Editing an antibody Fv against a Streptomyces pyridoxine/pyridoxamine 5'-phosphate oxidase

The target oxidase: MTPFGGFDSVTTSLLDDKNFATLATVNPDGGPQTSVVWYVREGDTVLISVTANRKKARNIERDPRVSLAVFDLSNPYRSAEIRGTAELLPDPDKVLPKRLSQRYLGEDPPPETASRLIVRITPERVNGFTV

The starting Fv, heavy and light chains: VH: EVQLVESGGGLVQPGGSLRLSCAASGFTFSDYYIHWVRQAPGKGLEWVASILAKESFTSYADSVKGRFTISADTSKNTAYLQMNSLRAEDTAVYYCARFTRLIVSDDVGVNAGDYWGQGTLVTVSS VL: DIQMTQSPSSLSASVGDRVTITCRASQSIAIYLAWYQQKPGKAPKLLIYSASTLQSGVPSRFSGSRSGTDFTLTISSLQPEDFATYYCQQEGRRGTFGQGTKVEIK

Modelled complex:
Amino acid sequence: MTPFGGFDSVTTSLLDDKNFATLATVNPDGGPQTSVVWYVREGDTVLISVTANRKKARNIERDPRVSLAVFDLSNPYRSAEIRGTAELLPDPDKVLPKRLSQRYLGEDPPPETASRLIVRITPERVNGFTV
Amino acid sequence: EVQLVESGGGLVQPGGSLRLSCAASGFTFSDYYIHWVRQAPGKGLEWVASILAKESFTSYADSVKGRFTISADTSKNTAYLQMNSLRAEDTAVYYCARFTRLIVSDDVGVNAGDYWGQGTLVTVSS
Amino acid sequence: DIQMTQSPSSLSASVGDRVTITCRASQSIAIYLAWYQQKPGKAPKLLIYSASTLQSGVPSRFSGSRSGTDFTLTISSLQPEDFATYYCQQEGRRGTFGQGTKVEIK
Repeated sequence: MTPFGGFDSVTTSLLDDKNFATLATVNPDGGPQTSVVWYVREGDTVLISVTANRKKARNIERDPRVSLAVFDLSNPYRSAEIRGTAELLPDPDKVLPKRLSQRYLGEDPPPETASRLIVRITPERVNGFTV
Repeated sequence: EVQLVESGGGLVQPGGSLRLSCAASGFTFSDYYIHWVRQAPGKGLEWVASILAKESFTSYADSVKGRFTISADTSKNTAYLQMNSLRAEDTAVYYCARFTRLIVSDDVGVNAGDYWGQGTLVTVSS
Repeated sequence: DIQMTQSPSSLSASVGDRVTITCRASQSIAIYLAWYQQKPGKAPKLLIYSASTLQSGVPSRFSGSRSGTDFTLTISSLQPEDFATYYCQQEGRRGTFGQGTKVEIK
């Protein structure tokens, strides 16, 4: 097993750009589930906000293995796959949805009644591609 | 067929009040933002206010905050713009528009004005 | 609020010309920018959303692109019906508009 030594400069640049990511989680039957998400890099981790009642949150609670794919919206041949382990953290004040909405839209999100969780992905393997 | 029809425009004196209506049909009203966008004679488009009726969530441009109130009646599929303390610079054609709130995942979606009414003229003059 | 700066404010062009209009956001808005066409006496019409996605029913001669905070609307071969004013707008509940670009016949 090769330890993760941090994101390289290409992957860091891709993650710091405001792209969309596809998050893969593991269903109870072992099959994949994917969804498109906003993200933000925090050091050597990636943060995603989810509503607690969504399938991706239930999947991660049972099985923390995840894969995240990100590609450049302007050049889809510039991409990365991040395989790792996710942990669910409470977000009772909904700090992360606000941070993501400001990052992507420049405005606060509308109020919502649904509970939010932080998915913190600790990478174990990163595969990058660039043209 | 998606339709938005504005009404309630007219001539009003400075300091007066006027209530605009935006009657919507052909879509699930509570699922969309309704925006009011105005255009002064010979000028560009200016966003005024928005409402997401499902969440009772409103936003206002700084130029109208405190004077205008956007509201909605989901039973009538109608949005309203109550305009108080009107000034000459509020003279404009007022459009209502449906802005798509398509949420692909928890936060990813589209929010652009895909259907517009034909506008209603508000003139603020002594 | 985010400012949207359009350029040019107006341009003159002939039928068949390639026309480009630029919109710059004062800060990053990712891909969340729409383009509208407005003809005199008419409501705005959505052309492009999410920077580059063509609205249904809009001719393929219209296209949009993004580089960072710079967005471009391109009309590949100008037609008589394309003489209008074009606006960019930040997508969102506080949707700020650019000042507009008037495209006139030469």

The site on the target included a hydrophobic patch (F20, V36, W38, Y104 and L105), basic residues (R54, K56 and R116), and an acidic, proline-rich loop from G106 to T113. Heavy CDR3 met the patch and the basic residues, light CDR1 shared the patch, and light CDR3 and heavy CDR2 lay against the loop. Numbering is sequential along each chain, with no antibody scheme.

All structures and outcomes here were predicted by a model, and none was checked by experiment. Each variant was made from the best design so far, called the template, and compared with it.

Variant 1 changed A to E at light position 30 and R to I at light position 93. The alanine had grazed target K18 and Y104, while the arginine had a salt bridge with target E107 and a hydrogen bond to the D108 backbone. The calculation disfavored the pair. No reliable pose emerged, but isoleucine may have been a poor partner for that polar stretch of loop.

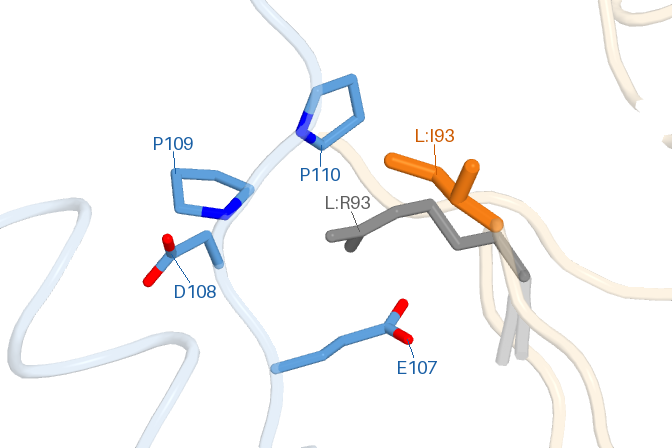
R to I at light position 93 is shown near target E107 and D108, with the old side chain gray, the new one orange and target residues blue. In every panel, a dashed line is a polar contact in that particular model; the text follows the consensus of the predictions, so the two can differ.

Variant 2 combined S to K at heavy position 105, G to L at light position 92 and R to V at light position 93. The serine had hydrogen-bonded to target K56 and the V36 backbone, and the glycine had brushed target E107, the arginine's partner. This set was disfavored, and its placement was uncertain. Lysine near target K56 could have been repelled, and light 93 again lost its polar side chain.

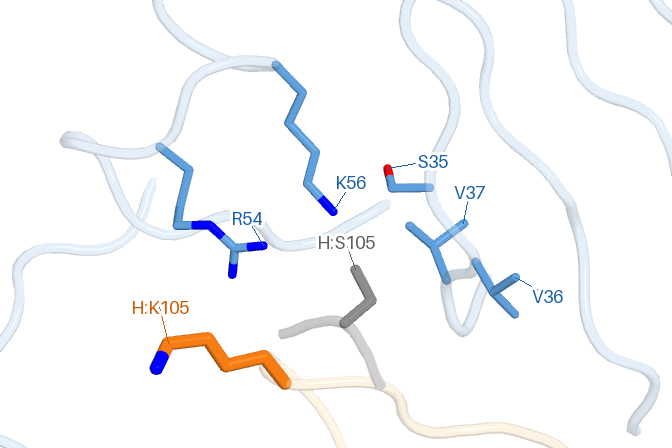
S to K at heavy position 105 is shown with target V36, R54 and K56.

Variant 3 changed V to I at heavy position 104, which had skimmed target V36, and R to H at light position 93, which had engaged target E107 and D108. Favored by the calculation, it became the template. The isoleucine still only skimmed V36. The histidine gave up the salt bridge but hydrogen-bonded to E107 and the D108 backbone, suggesting that hydrogen bonding mattered more than charge. Light I2 also gained packing against target G106, and light A30 against target K18 and Y104.

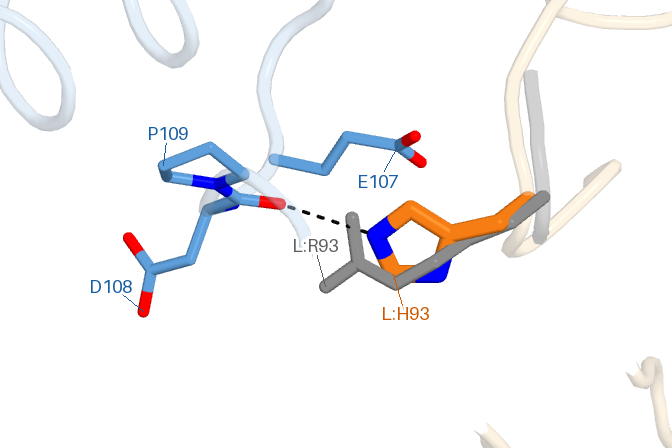
R to H at light position 93 is shown with target E107, D108 and P109.

Variant 4 brought S to L at heavy position 105, I to W at light position 29 and Y to L at light position 32. The serine had bonded to target V36 and K56, and the isoleucine had just reached target Y104 and L105. The tyrosine had rested against target F20, W38, Y104 and L105, with a hydrogen bond to W38. The calculation strongly disfavored this variant. With no dependable pose, the loss of the serine hydroxyl and the tyrosine ring remained only plausible causes.

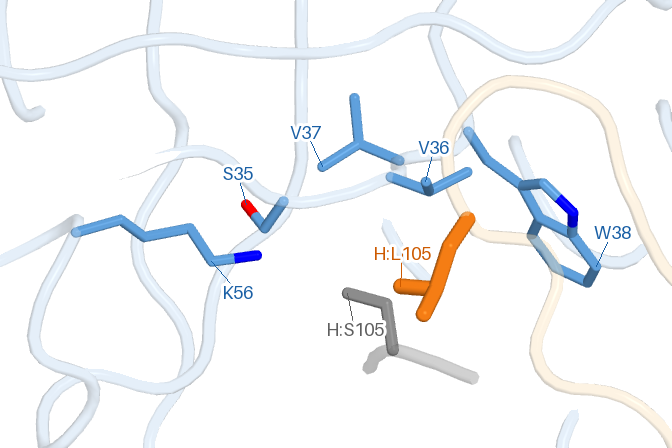
S to L at heavy position 105, overlaid on the template's pose, is shown with target V36, W38 and K56.

Variant 5 changed I to W at heavy position 103 and V to T at heavy position 108. The isoleucine had no lasting target contact, whereas the valine had nestled against target F20, V36, V37 and W38. The result was strongly disfavored, and the complex could not be placed with confidence. In this template, a more polar residue may have disturbed the valine's hydrophobic seat.

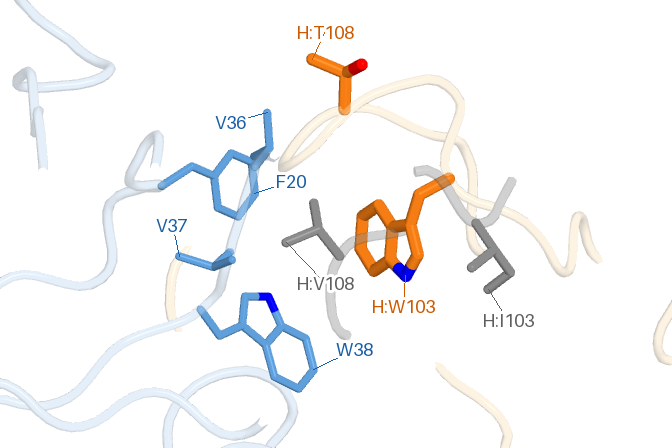
I to W at heavy position 103 and V to T at heavy position 108, overlaid on the template's pose, are shown with target F20, V36, V37 and W38.

Variant 6 changed A to V at both heavy position 112, which had no persistent target contact, and light position 30, which had touched target K18 and Y104. The calculation favored it, and both edits were carried forward. Light V30 added target F20 to its contacts, so the larger side chain probably filled the patch edge better. Heavy V112 still made no regular contact, though an indirect contribution was possible. Along the target loop, heavy F57 traded P110 for E112 and T113, while light H93 loosened its hold on E107 and met P110.

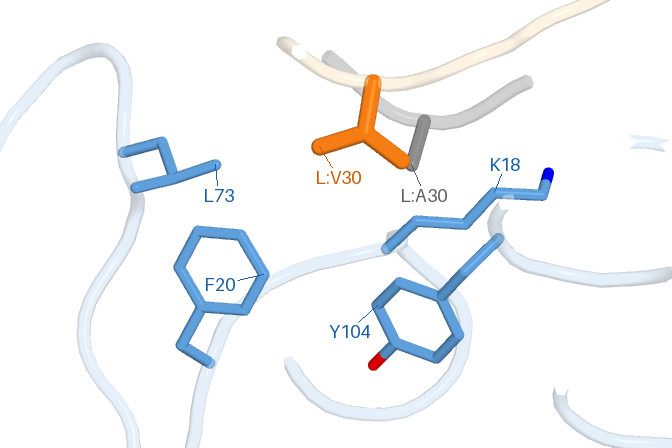
A to V at light position 30 is shown with target K18, F20 and Y104.

Variant 7 paired Y to V at heavy position 33 with Y to L at light position 32. The heavy tyrosine had grazed target P110 and P111, and the light one had covered target F20, W38, Y104 and L105. This pairing was disfavored by the calculation. The valine made no lasting contact, and the leucine only brushed W38, Y104 and L105. Leucine probably could not replace a broad ring among aromatic neighbors.

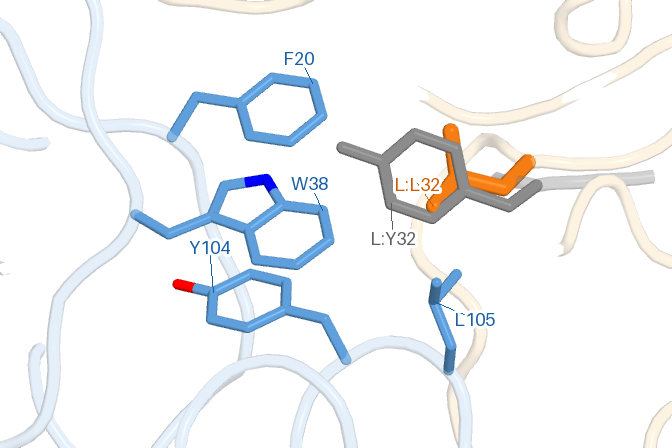
Y to L at light position 32 is shown with target F20, W38, Y104 and L105.

Variant 8 changed T to I at heavy position 58, D to Q at heavy position 106 and G to Q at light position 92. The threonine had skimmed target P111, and the glycine target L105 and E107. The aspartate had hydrogen-bonded to target T51 and formed salt bridges with R54 and K56. The calculation disfavored the set by a wide margin. No trustworthy pose resulted, but removing a negative charge beside basic residues was a likely cost.

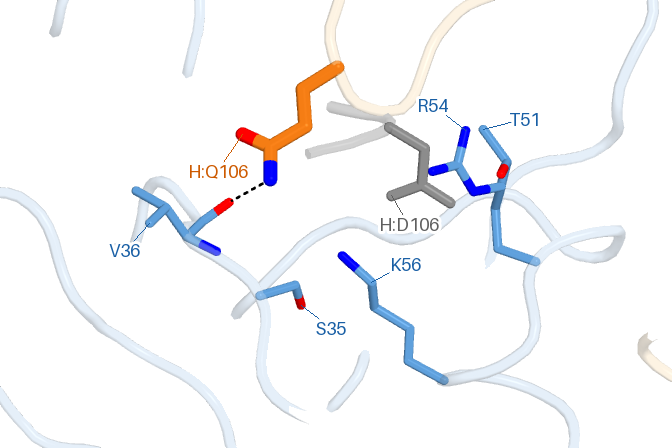
D to Q at heavy position 106 is shown with target T51, R54 and K56.

Variant 9 edited the heavy chain: F to S at position 57, S to G at position 105 and G to M at position 109. On the target, the phenylalanine had lain against P111, E112 and T113, the serine had bonded to K56, and the glycine had grazed L105. The variant was disfavored. Heavy S57 hydrogen-bonded to the target P111 backbone, while heavy G105 and M109 made only glancing contacts. Gains elsewhere, including a salt bridge from heavy D107 to target R116, apparently did not repay the lost ring and K56 bond.

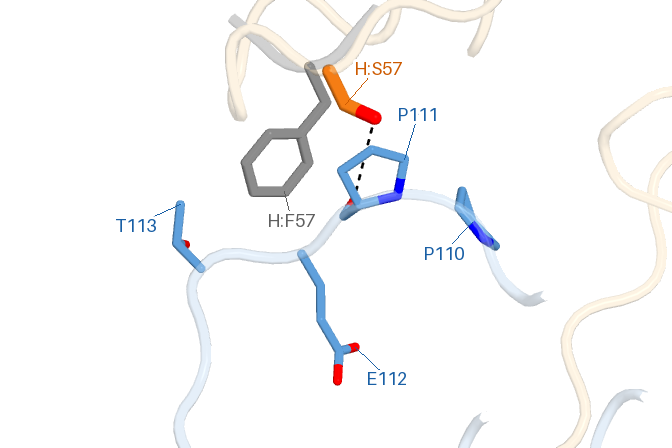
F to S at heavy position 57 is shown with target P110, P111, E112 and T113.

Variant 10 changed D to Y at heavy position 107 and Q to N at light position 27. The aspartate had hydrogen-bonded to the target W38 backbone, and the glutamine had just reached target G106. The calculation disfavored these edits. The tyrosine contacted target W38, P97, S101 and R116 and bonded to the P97 backbone, while the asparagine found no stable partner. However, heavy V108 lost target W38 and light Q90 lost its bond to target E107, so the added bulk may have unsettled existing contacts.

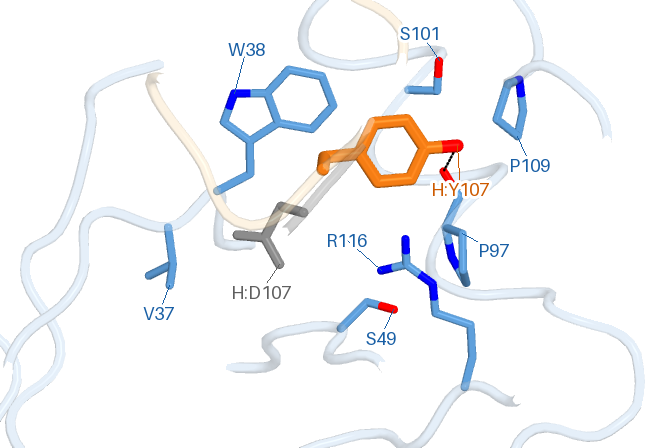
D to Y at heavy position 107 is shown with target W38, P97, S101 and R116.

Variant 11 combined N to Q at heavy position 111, which had no regular target contact, with Y to F at light position 32, which had covered the patch and hydrogen-bonded to target W38. It was favored by the calculation and became the template. The phenylalanine kept target F20, W38, Y104 and L105, suggesting that the hydroxyl was dispensable. The glutamine gained no contact and light R94 lost a backbone bond to target E107, so the contacts did not explain the improvement.

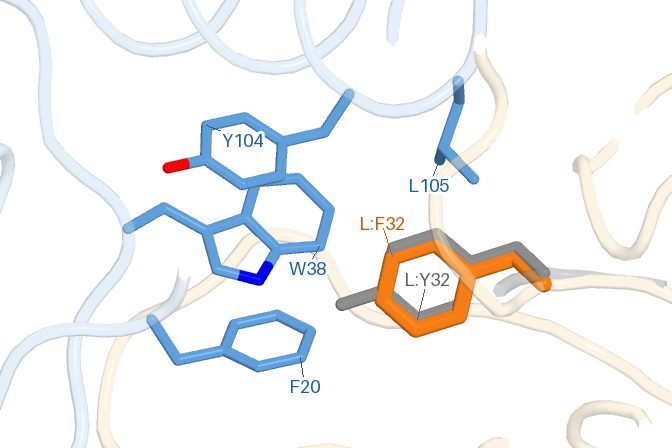
Y to F at light position 32 is shown with target F20, W38, Y104 and L105.

Variant 12 changed I to Y at heavy position 104, by now resting against target V36, and F to V at light position 32, the ring on the patch. The calculation strongly disfavored it. The tyrosine made no lasting contact, the valine retained only target L105, and light V30 lost target Y104. Valine was probably too small to span the patch, although the heavy edit may have shared the cost.

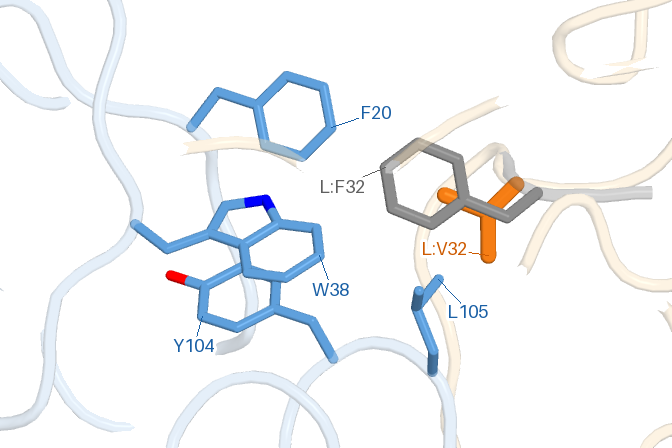
F to V at light position 32 is shown with target F20, W38, Y104 and L105.

Variant 13 edited the heavy chain: F to Y at position 57, I to W at position 103 and V to T at position 108. The phenylalanine had touched target P111, E112 and T113, the isoleucine had no firm contact, and the valine now sat against target W38, P97 and P109. The calculation favored the combination, and all three edits were kept. Heavy Y57 lay along target P110, P111 and E112, heavy W103 covered target F20, V36 and W38, and heavy T108 made only faint contacts. Heavy S105, heavy D106 and light H93 regained hydrogen bonds to the target backbone.

The same edits at heavy 103 and 108 had been strongly disfavored in variant 5. Since then, the valine had moved off target F20 and V36, perhaps leaving room for tryptophan. Both the template and heavy 57 differed, however, so the reversal could not be assigned to one cause.

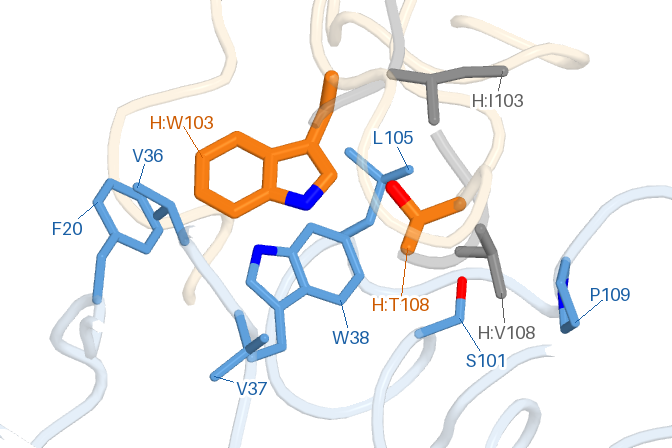
V to T at heavy position 108 and I to W at heavy position 103 are shown with target F20, V36, W38 and L105.

Variant 14 changed G to Y at light position 92 and H to M at light position 93. The glycine had brushed target E107, while the histidine had hydrogen-bonded to target E107 and D108 and leaned on P109 and P110. This pair was strongly disfavored. The tyrosine met target L105 and E107 and bonded to the D108 backbone, but the methionine kept only P110. Light Q90 also lost its bond to target E107, and acidic light D1 came close to that glutamate. Lost hydrogen bonds and charge repulsion probably outweighed the new packing.

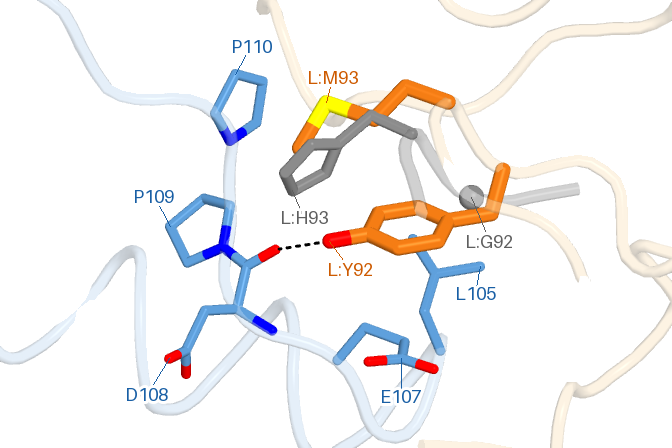
H to M at light position 93 and G to Y at light position 92 are shown with target L105, E107, D108 and P110.

Variant 13 was the best design overall, strongly favored over the start and with a confidently predicted interface. It carried heavy Y57, W103, I104, T108, Q111 and V112, and light V30, F32 and H93.

Its sequence: VH: EVQLVESGGGLVQPGGSLRLSCAASGFTFSDYYIHWVRQAPGKGLEWVASILAKESYTSYADSVKGRFTISADTSKNTAYLQMNSLRAEDTAVYYCARFTRLWISDDTGVQVGDYWGQGTLVTVSS VL: DIQMTQSPSSLSASVGDRVTITCRASQSIVIFLAWYQQKPGKAPKLLIYSASTLQSGVPSRFSGSRSGTDFTLTISSLQPEDFATYYCQQEGHRGTFGQGTKVEIK

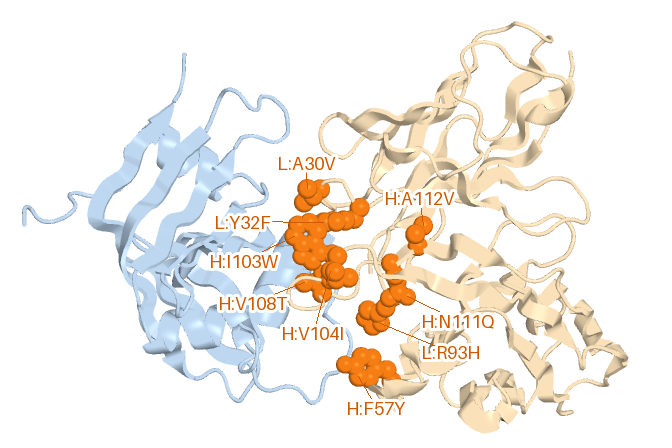
The whole final complex is shown with the target pale blue, the binder pale orange and side chains that differ from the start as orange spheres.

Because edits always came in groups, the preferences at single positions were inferences. The predictions favored covering the target's F20 and W38 patch with an aromatic ring at light 32, a small branched hydrophobe at light 30 and, in a compatible template, tryptophan at heavy 103, supported by light I31 and heavy V110. Beside target R54 and K56, they favored keeping serine at heavy 105 and aspartate at heavy 106. Along the target's proline-rich loop, they favored an aromatic residue at heavy 57 and a hydrogen-bonding histidine at light 93, with light Q90 and G92 retained. The changes to avoid, by the same predictions, were aliphatic residues at light 32 or 93, bulk at light 92, replacement of heavy S105 or D106, and tyrosine at heavy 104 or 107.